# Substitutions in a minibinder against the EAF3 MRG domain

The target was the MRG domain of chromatin modification-related protein EAF3 from Cryptococcus neoformans var. neoformans serotype D. Its site combined helices and neighbouring loops, with nonpolar side chains lying among charged ones.

Target sequence: KRPEVKIVIPDVLKLVLVDDWENVTKNNQLVALPRKPNVRELLEEYRQYASASKKQERSDRATALLSEIISGITLYFDKALGNNLLYRFERAQYVEQKRQNPEKPMSEIYGAEHLLRLFVNFGPFIAYTNIDTESLNILRDYINDIMQWMIKEQKRLFMKEYEETTTHYQNLSR

Starting binder, 93 residues: PRDPESRRLVDRAEALLRQVSALLDRGDAAEAKAFGEELIAVFAELAAKHPDQDAAFFGNLLQLLLDDIDPSSPFRKRLFLRHGRWIIDYLRR

All structures and binding effects described here were predicted by a model, not measured in a laboratory. The starting binder met the target mainly through its helices 3 and 4. Each step made substitutions in the parent, meaning the best binder so far, and was compared with it.

Step 1. Q53R replaced a helix 3 glutamine that had no stable contact with the target. Predicted affinity was lower. The arginine lay against target N83 and hydrogen-bonded to its backbone, but also approached target R91. Repulsion between the positive charges may have outweighed the new bond in this parent.

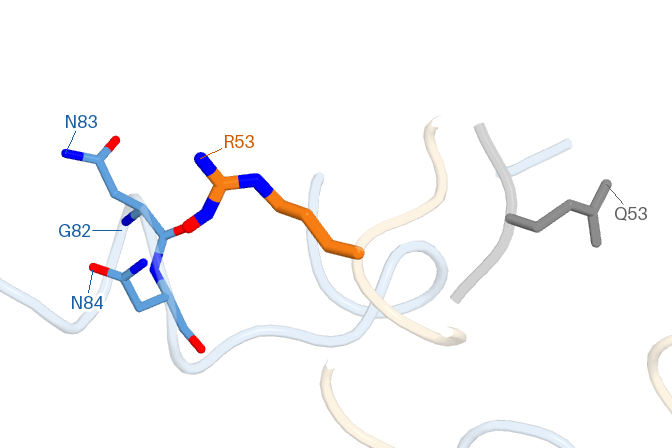
Q53R near target G82, N83 and N84, with the old binder overlaid on the new pose (old side chain gray, new orange, target residues blue). Each close-up shows one of several predicted models, with close polar atoms joined by dashes; only those that persist from model to model count as bonds in the text.

Step 2. In helix 4, Y90N exchanged a tyrosine resting on target T25 for a small polar residue. The predicted loss was large, and the binder could no longer be placed reliably. This position probably needed more nonpolar surface than asparagine offered.

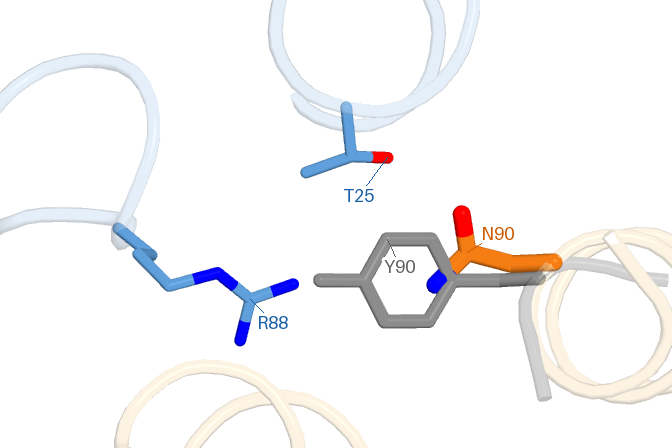
Y90N with target T25 and R88.

Step 3. D67Y put an aromatic ring in place of a helix 3 aspartate that formed a salt bridge with target K6. The predicted effect was strongly negative. No trustworthy binding arrangement emerged, so the lost charge pair and the added bulk both remained possible causes.

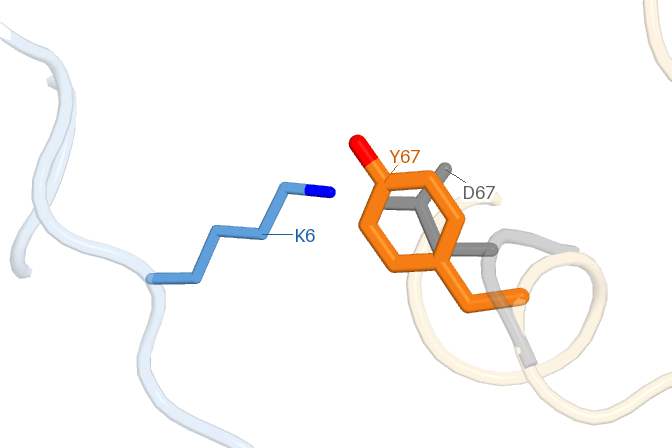
D67Y with target K6.

Step 4. F58M changed a helix 3 phenylalanine that contacted target W21, T25 and Y87. A large predicted gain made this variant the parent. Methionine touched only target W21, so more contacts had not meant a better fit. The rigid ring may have crowded a space that suited a slimmer chain.

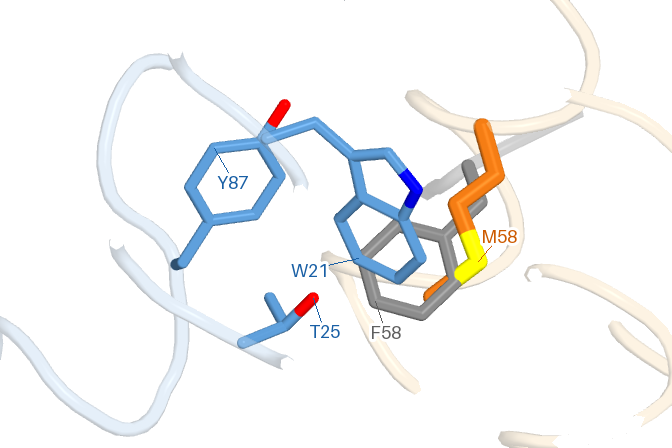
F58M among target W21, T25 and Y87.

Step 5. Q53N and Y90M came together. In the new parent, Q53 touched target N84 and hydrogen-bonded to the backbone of target N83, while Y90 leaned on target W21. The pair gave a predicted loss. The shorter N53 only grazed target R88, and M90 met target W21 and T25. Either the reduced reach or the missing ring could have been responsible.

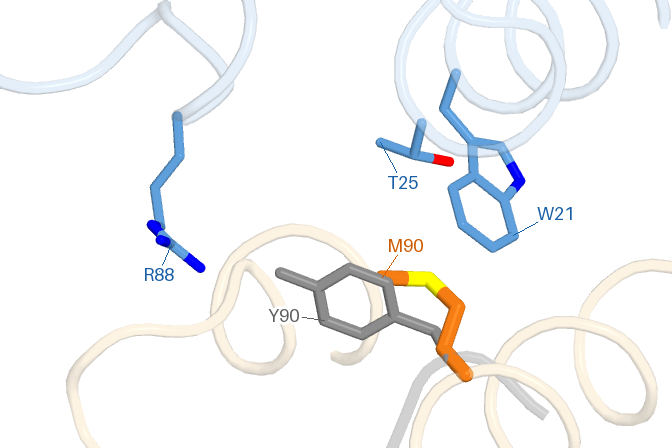
Y90M beside target W21, T25 and R88.

Step 6. D52Q neutralized a binder loop aspartate paired with target R88, while Y90W enlarged the ring lying on target W21. Predicted affinity was lower. W90 kept that packing, but Q52 had no lasting partner. The broken salt bridge was a plausible cause, although D52Q was never tried alone.

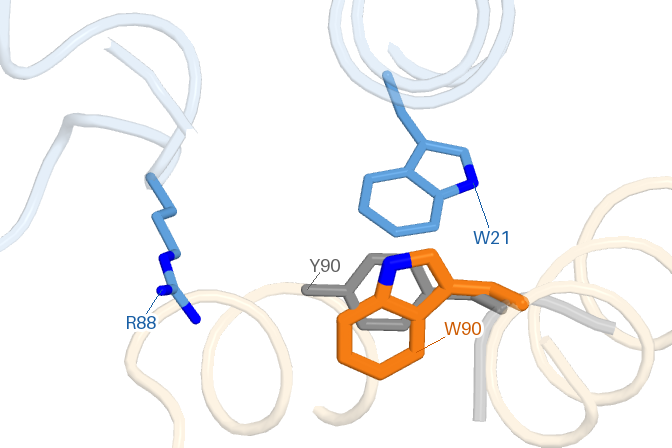
Y90W beside target W21 and R88.

Step 7. F75H altered a helix 4 phenylalanine that covered target D11 and L15. The result was a large predicted loss. The more polar histidine made no consistent contact, and binder L61 and L64 both lost touch with target V120. A wider shift of the interface may therefore have mattered more than the local change.

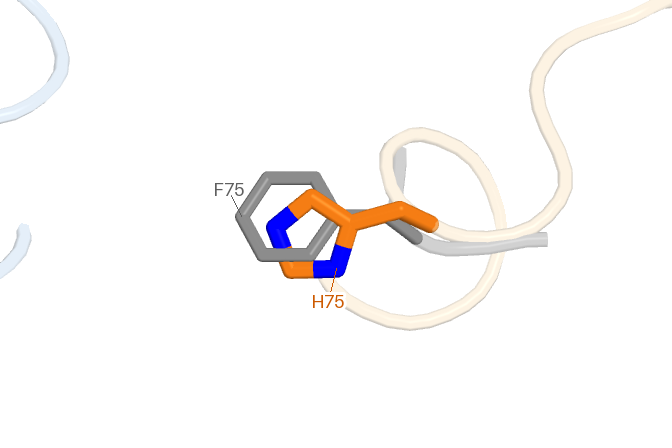
F75H, with the old binder overlaid on the new pose and no target residue near enough to draw.

Step 8. H83V replaced a helix 4 histidine seated against target V18 and W21. The predicted effect was negative. Valine retained both partners, so the local contacts did not explain the result. Its shorter, branched shape may have unsettled nearby packing, as binder L61 left target V18 and binder W86 left target E22.

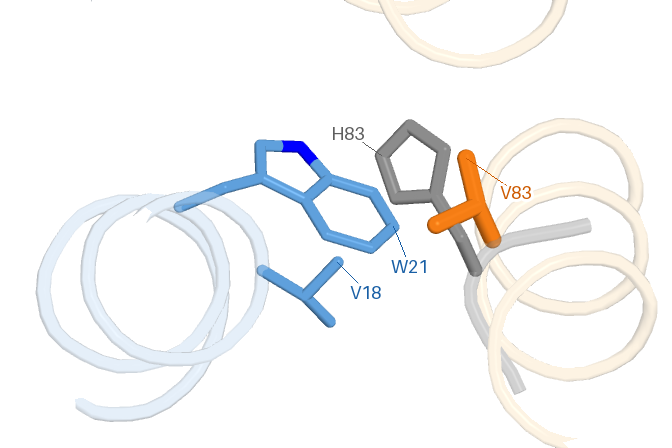
H83V against target V18 and W21.

Step 9. L64H and L65I changed adjacent helix 3 leucines, the first touching target I9 and V120, the second target K14. Predicted affinity was slightly higher, and both were carried forward. H64 preserved the packing and added hydrogen bonds, one from its own backbone to target K14 and another to the backbone of target V120. I65 only brushed target K14 and V18. The bonds may have helped, but neither substitution was isolated.

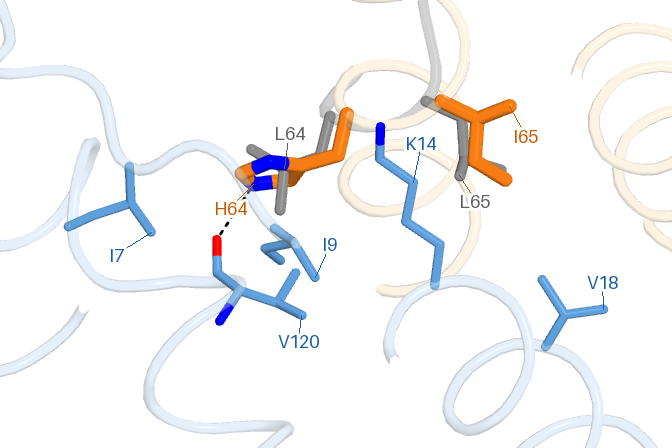
L64H and L65I with target I7, I9, K14, V18 and V120.

Step 10. M58G removed the helix 3 side chain that rested on target W21. There was a slight predicted gain, and the variant became the parent. Glycine scarcely reached target W21, but binder D54 made a backbone hydrogen bond to that tryptophan and binder I87 settled against it. Glycine usually destabilizes helices, yet here the extra room apparently let other residues close in.

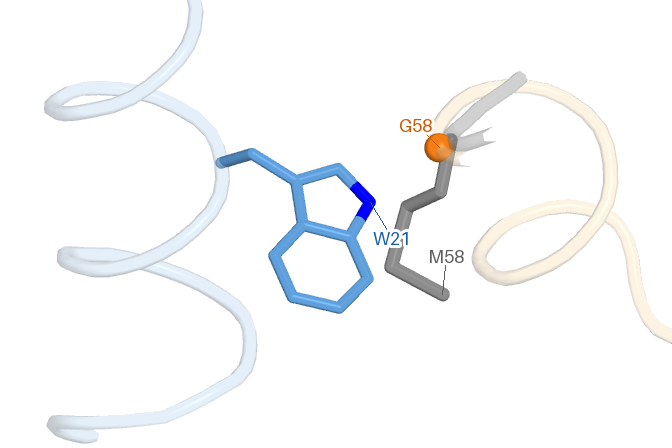
M58G next to target W21.

Step 11. Q53Y replaced the glutamine, which by now hydrogen-bonded to the backbone of target L86. Predicted affinity was essentially unchanged, and the parent stayed. Tyrosine spread across target N84, L85, L86 and Y87, bonding to the backbone of the first. The broader packing may merely have compensated for the bond it displaced.

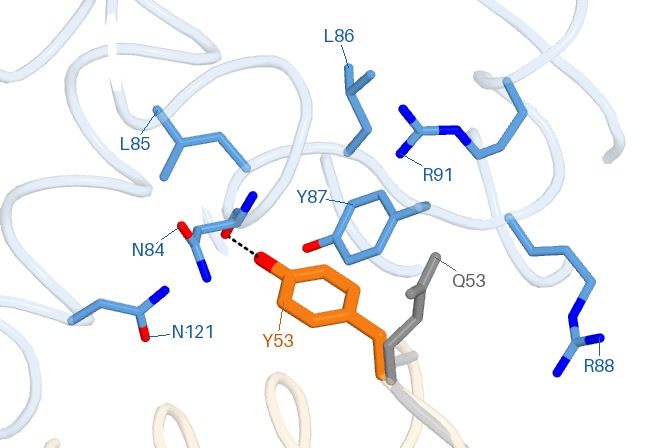
Q53Y with target N84, L85, L86, Y87, R88, R91 and N121.

Step 12. Q53R was combined with Y90L. Q53 had bonded to the backbone of target L86, while Y90 had touched target W21 and hydrogen-bonded to target R88. The predicted effect was neutral, and neither was kept. R53 again bonded to the backbone of target N83 and sat near target R91, while L90 maintained contact with target W21. A new salt bridge between binder D54 and target R88 may have offset any costs.

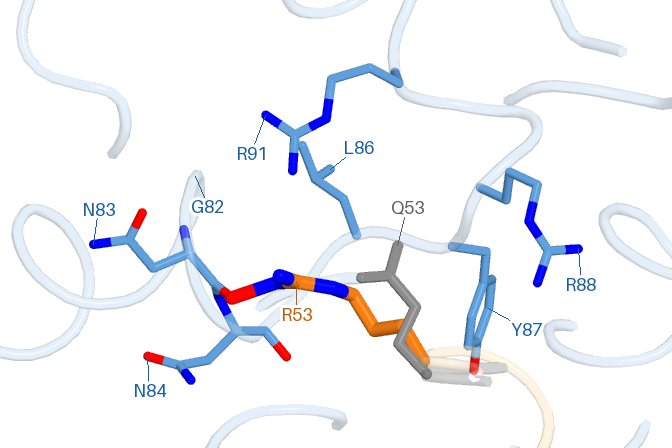
Q53R with target G82, N83, N84, L86, Y87, R88 and R91.

Step 13. I87M exchanged a helix 4 isoleucine lying against target W21 for an unbranched residue. No clear predicted gain or loss followed, so isoleucine remained. Methionine reached the same tryptophan, suggesting that either nonpolar shape could serve there.

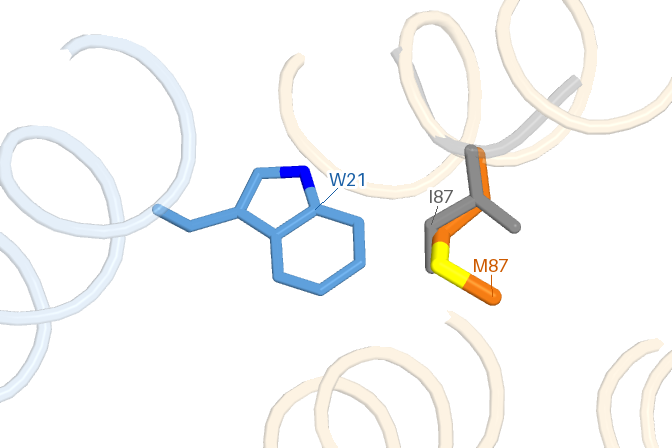
I87M next to target W21.

Step 14. F75N put a small amide where phenylalanine contacted target D11 and L15. Predicted affinity held about level, and the parent was retained. Like the earlier histidine, asparagine found no regular partner, but this time no contacts were lost elsewhere. The ring thus seemed dispensable in this parent, perhaps because the rest of the interface stayed seated.

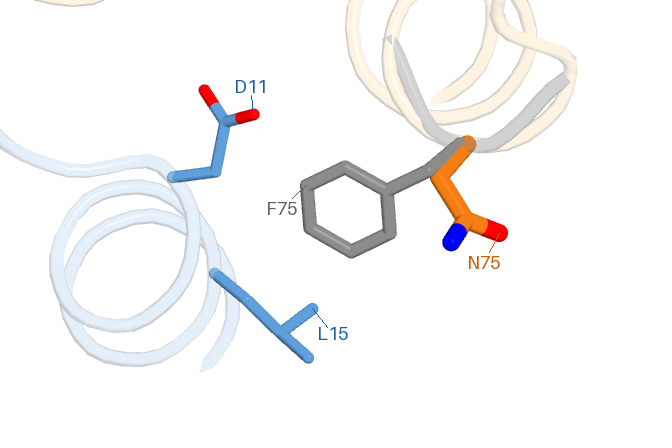
F75N with target D11 and L15.

Step 15. W86L reduced a helix 4 tryptophan that lay across target E22 and K26. The predicted effect was negligible, and leucine was not adopted. It contacted target W21 and E22, while binder R82 regained contact with target V18. A smaller nonpolar residue appeared sufficient.

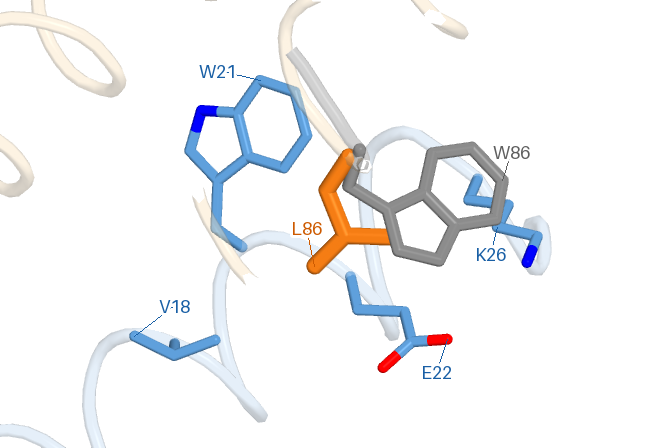
W86L with target V18, W21, E22 and K26.

Step 16. H64Y and D68M were made together in helix 3. H64 had touched target I9 and V120 and bonded to the latter's backbone, while D68 had formed a salt bridge with target K14. Predicted affinity was much lower. Y64 packed against target I9, K14 and V120, and M68 against target D11 and K14, but both polar links vanished, as did the bond from binder N60 to target N121. Packing probably could not replace them, though each substitution's share was unknown.

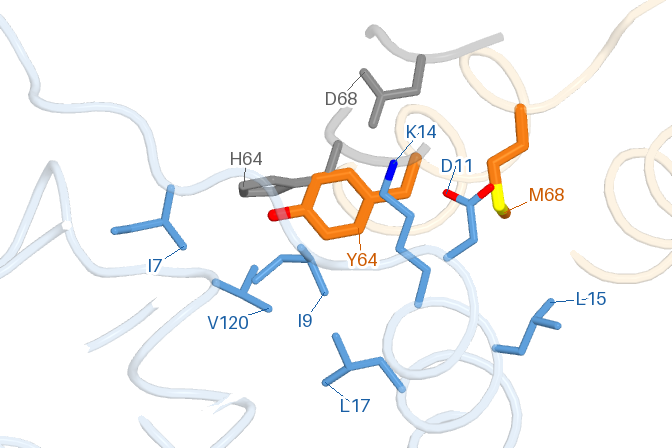
H64Y and D68M with target I7, I9, D11, K14, L15, L17 and V120.

Step 17. Y90W, this time alone, replaced the tyrosine that contacted target W21 and hydrogen-bonded to target R88. Predicted affinity hardly moved, and tyrosine was kept. Tryptophan gave up the bond but covered target W21 and T25. This tolerance pointed toward D52Q as the cost in step 6, although the parents differed.

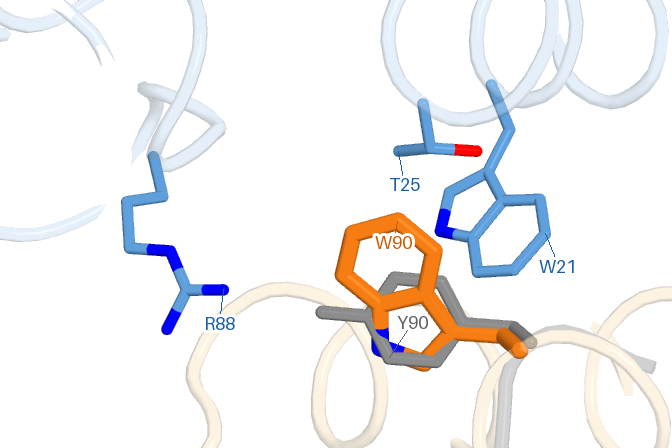
Y90W with target W21, T25 and R88.

Step 18. H64R replaced the histidine that packed against target I9 and V120 and bonded to the latter's backbone. The predicted effect was about neutral, leaving the parent in place. Arginine reproduced all three interactions, suggesting that packing combined with a suitably placed hydrogen-bond donor mattered more than the ring itself.

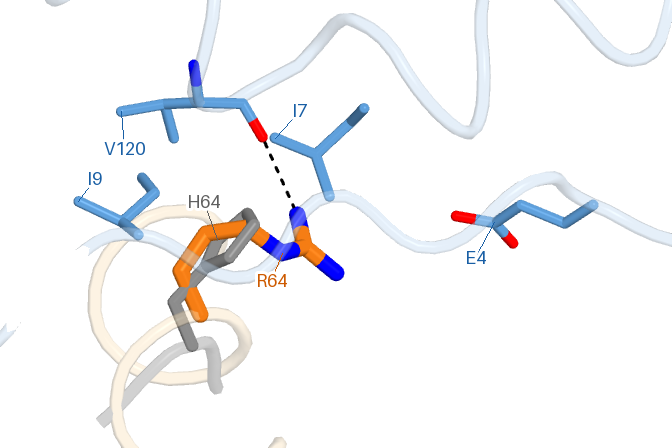
H64R with target E4, I7, I9 and V120.

The best design overall was the variant from step 10. It differed from the start by F58G, L64H and L65I, and had much higher predicted affinity and a confidently modelled interface.

Final sequence: PRDPESRRLVDRAEALLRQVSALLDRGDAAEAKAFGEELIAVFAELAAKHPDQDAAFGGNLLQHILDDIDPSSPFRKRLFLRHGRWIIDYLRR

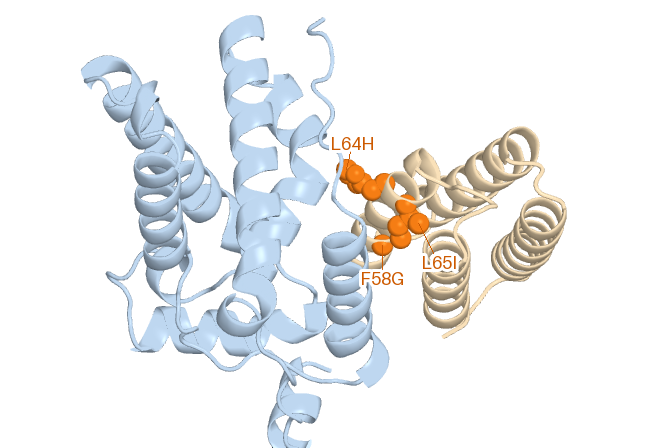
The whole final complex, with the target pale blue, the binder pale orange and side chains that differ from the start as orange spheres.

Against this target, the predictions favored nonpolar packing along the helix bearing L15, L17, V18 and W21, supplied by binder L61, L79, H83, I87 and Y90. Binder F57 extended the interface to target Y87, R117, V120 and N121. Target W21 seemed to need room: at binder position 58, methionine was much better than phenylalanine, and glycine slightly better again. Histidine was preferred to valine at binder position 83, position 90 suited a sizeable, mostly nonpolar side chain, and positions 86 and 87 accepted nonpolar alternatives.

Around that core, the predictions favored complementary polar groups. Binder position 64 suited histidine or arginine, both of which bonded to the backbone of target V120. Binder D52 and D68 paired with target R88 and K14, binder R76 with target D11, and binder R82 with target D19 and E22, though none of these pairs was tested alone. The changes to avoid were asparagine at binder position 90, tyrosine at 67, histidine at 75, and the double substitutions that removed the acid at 52 or 68. Arginine at binder position 53, close to target R91, brought no predicted benefit in either variant that carried it.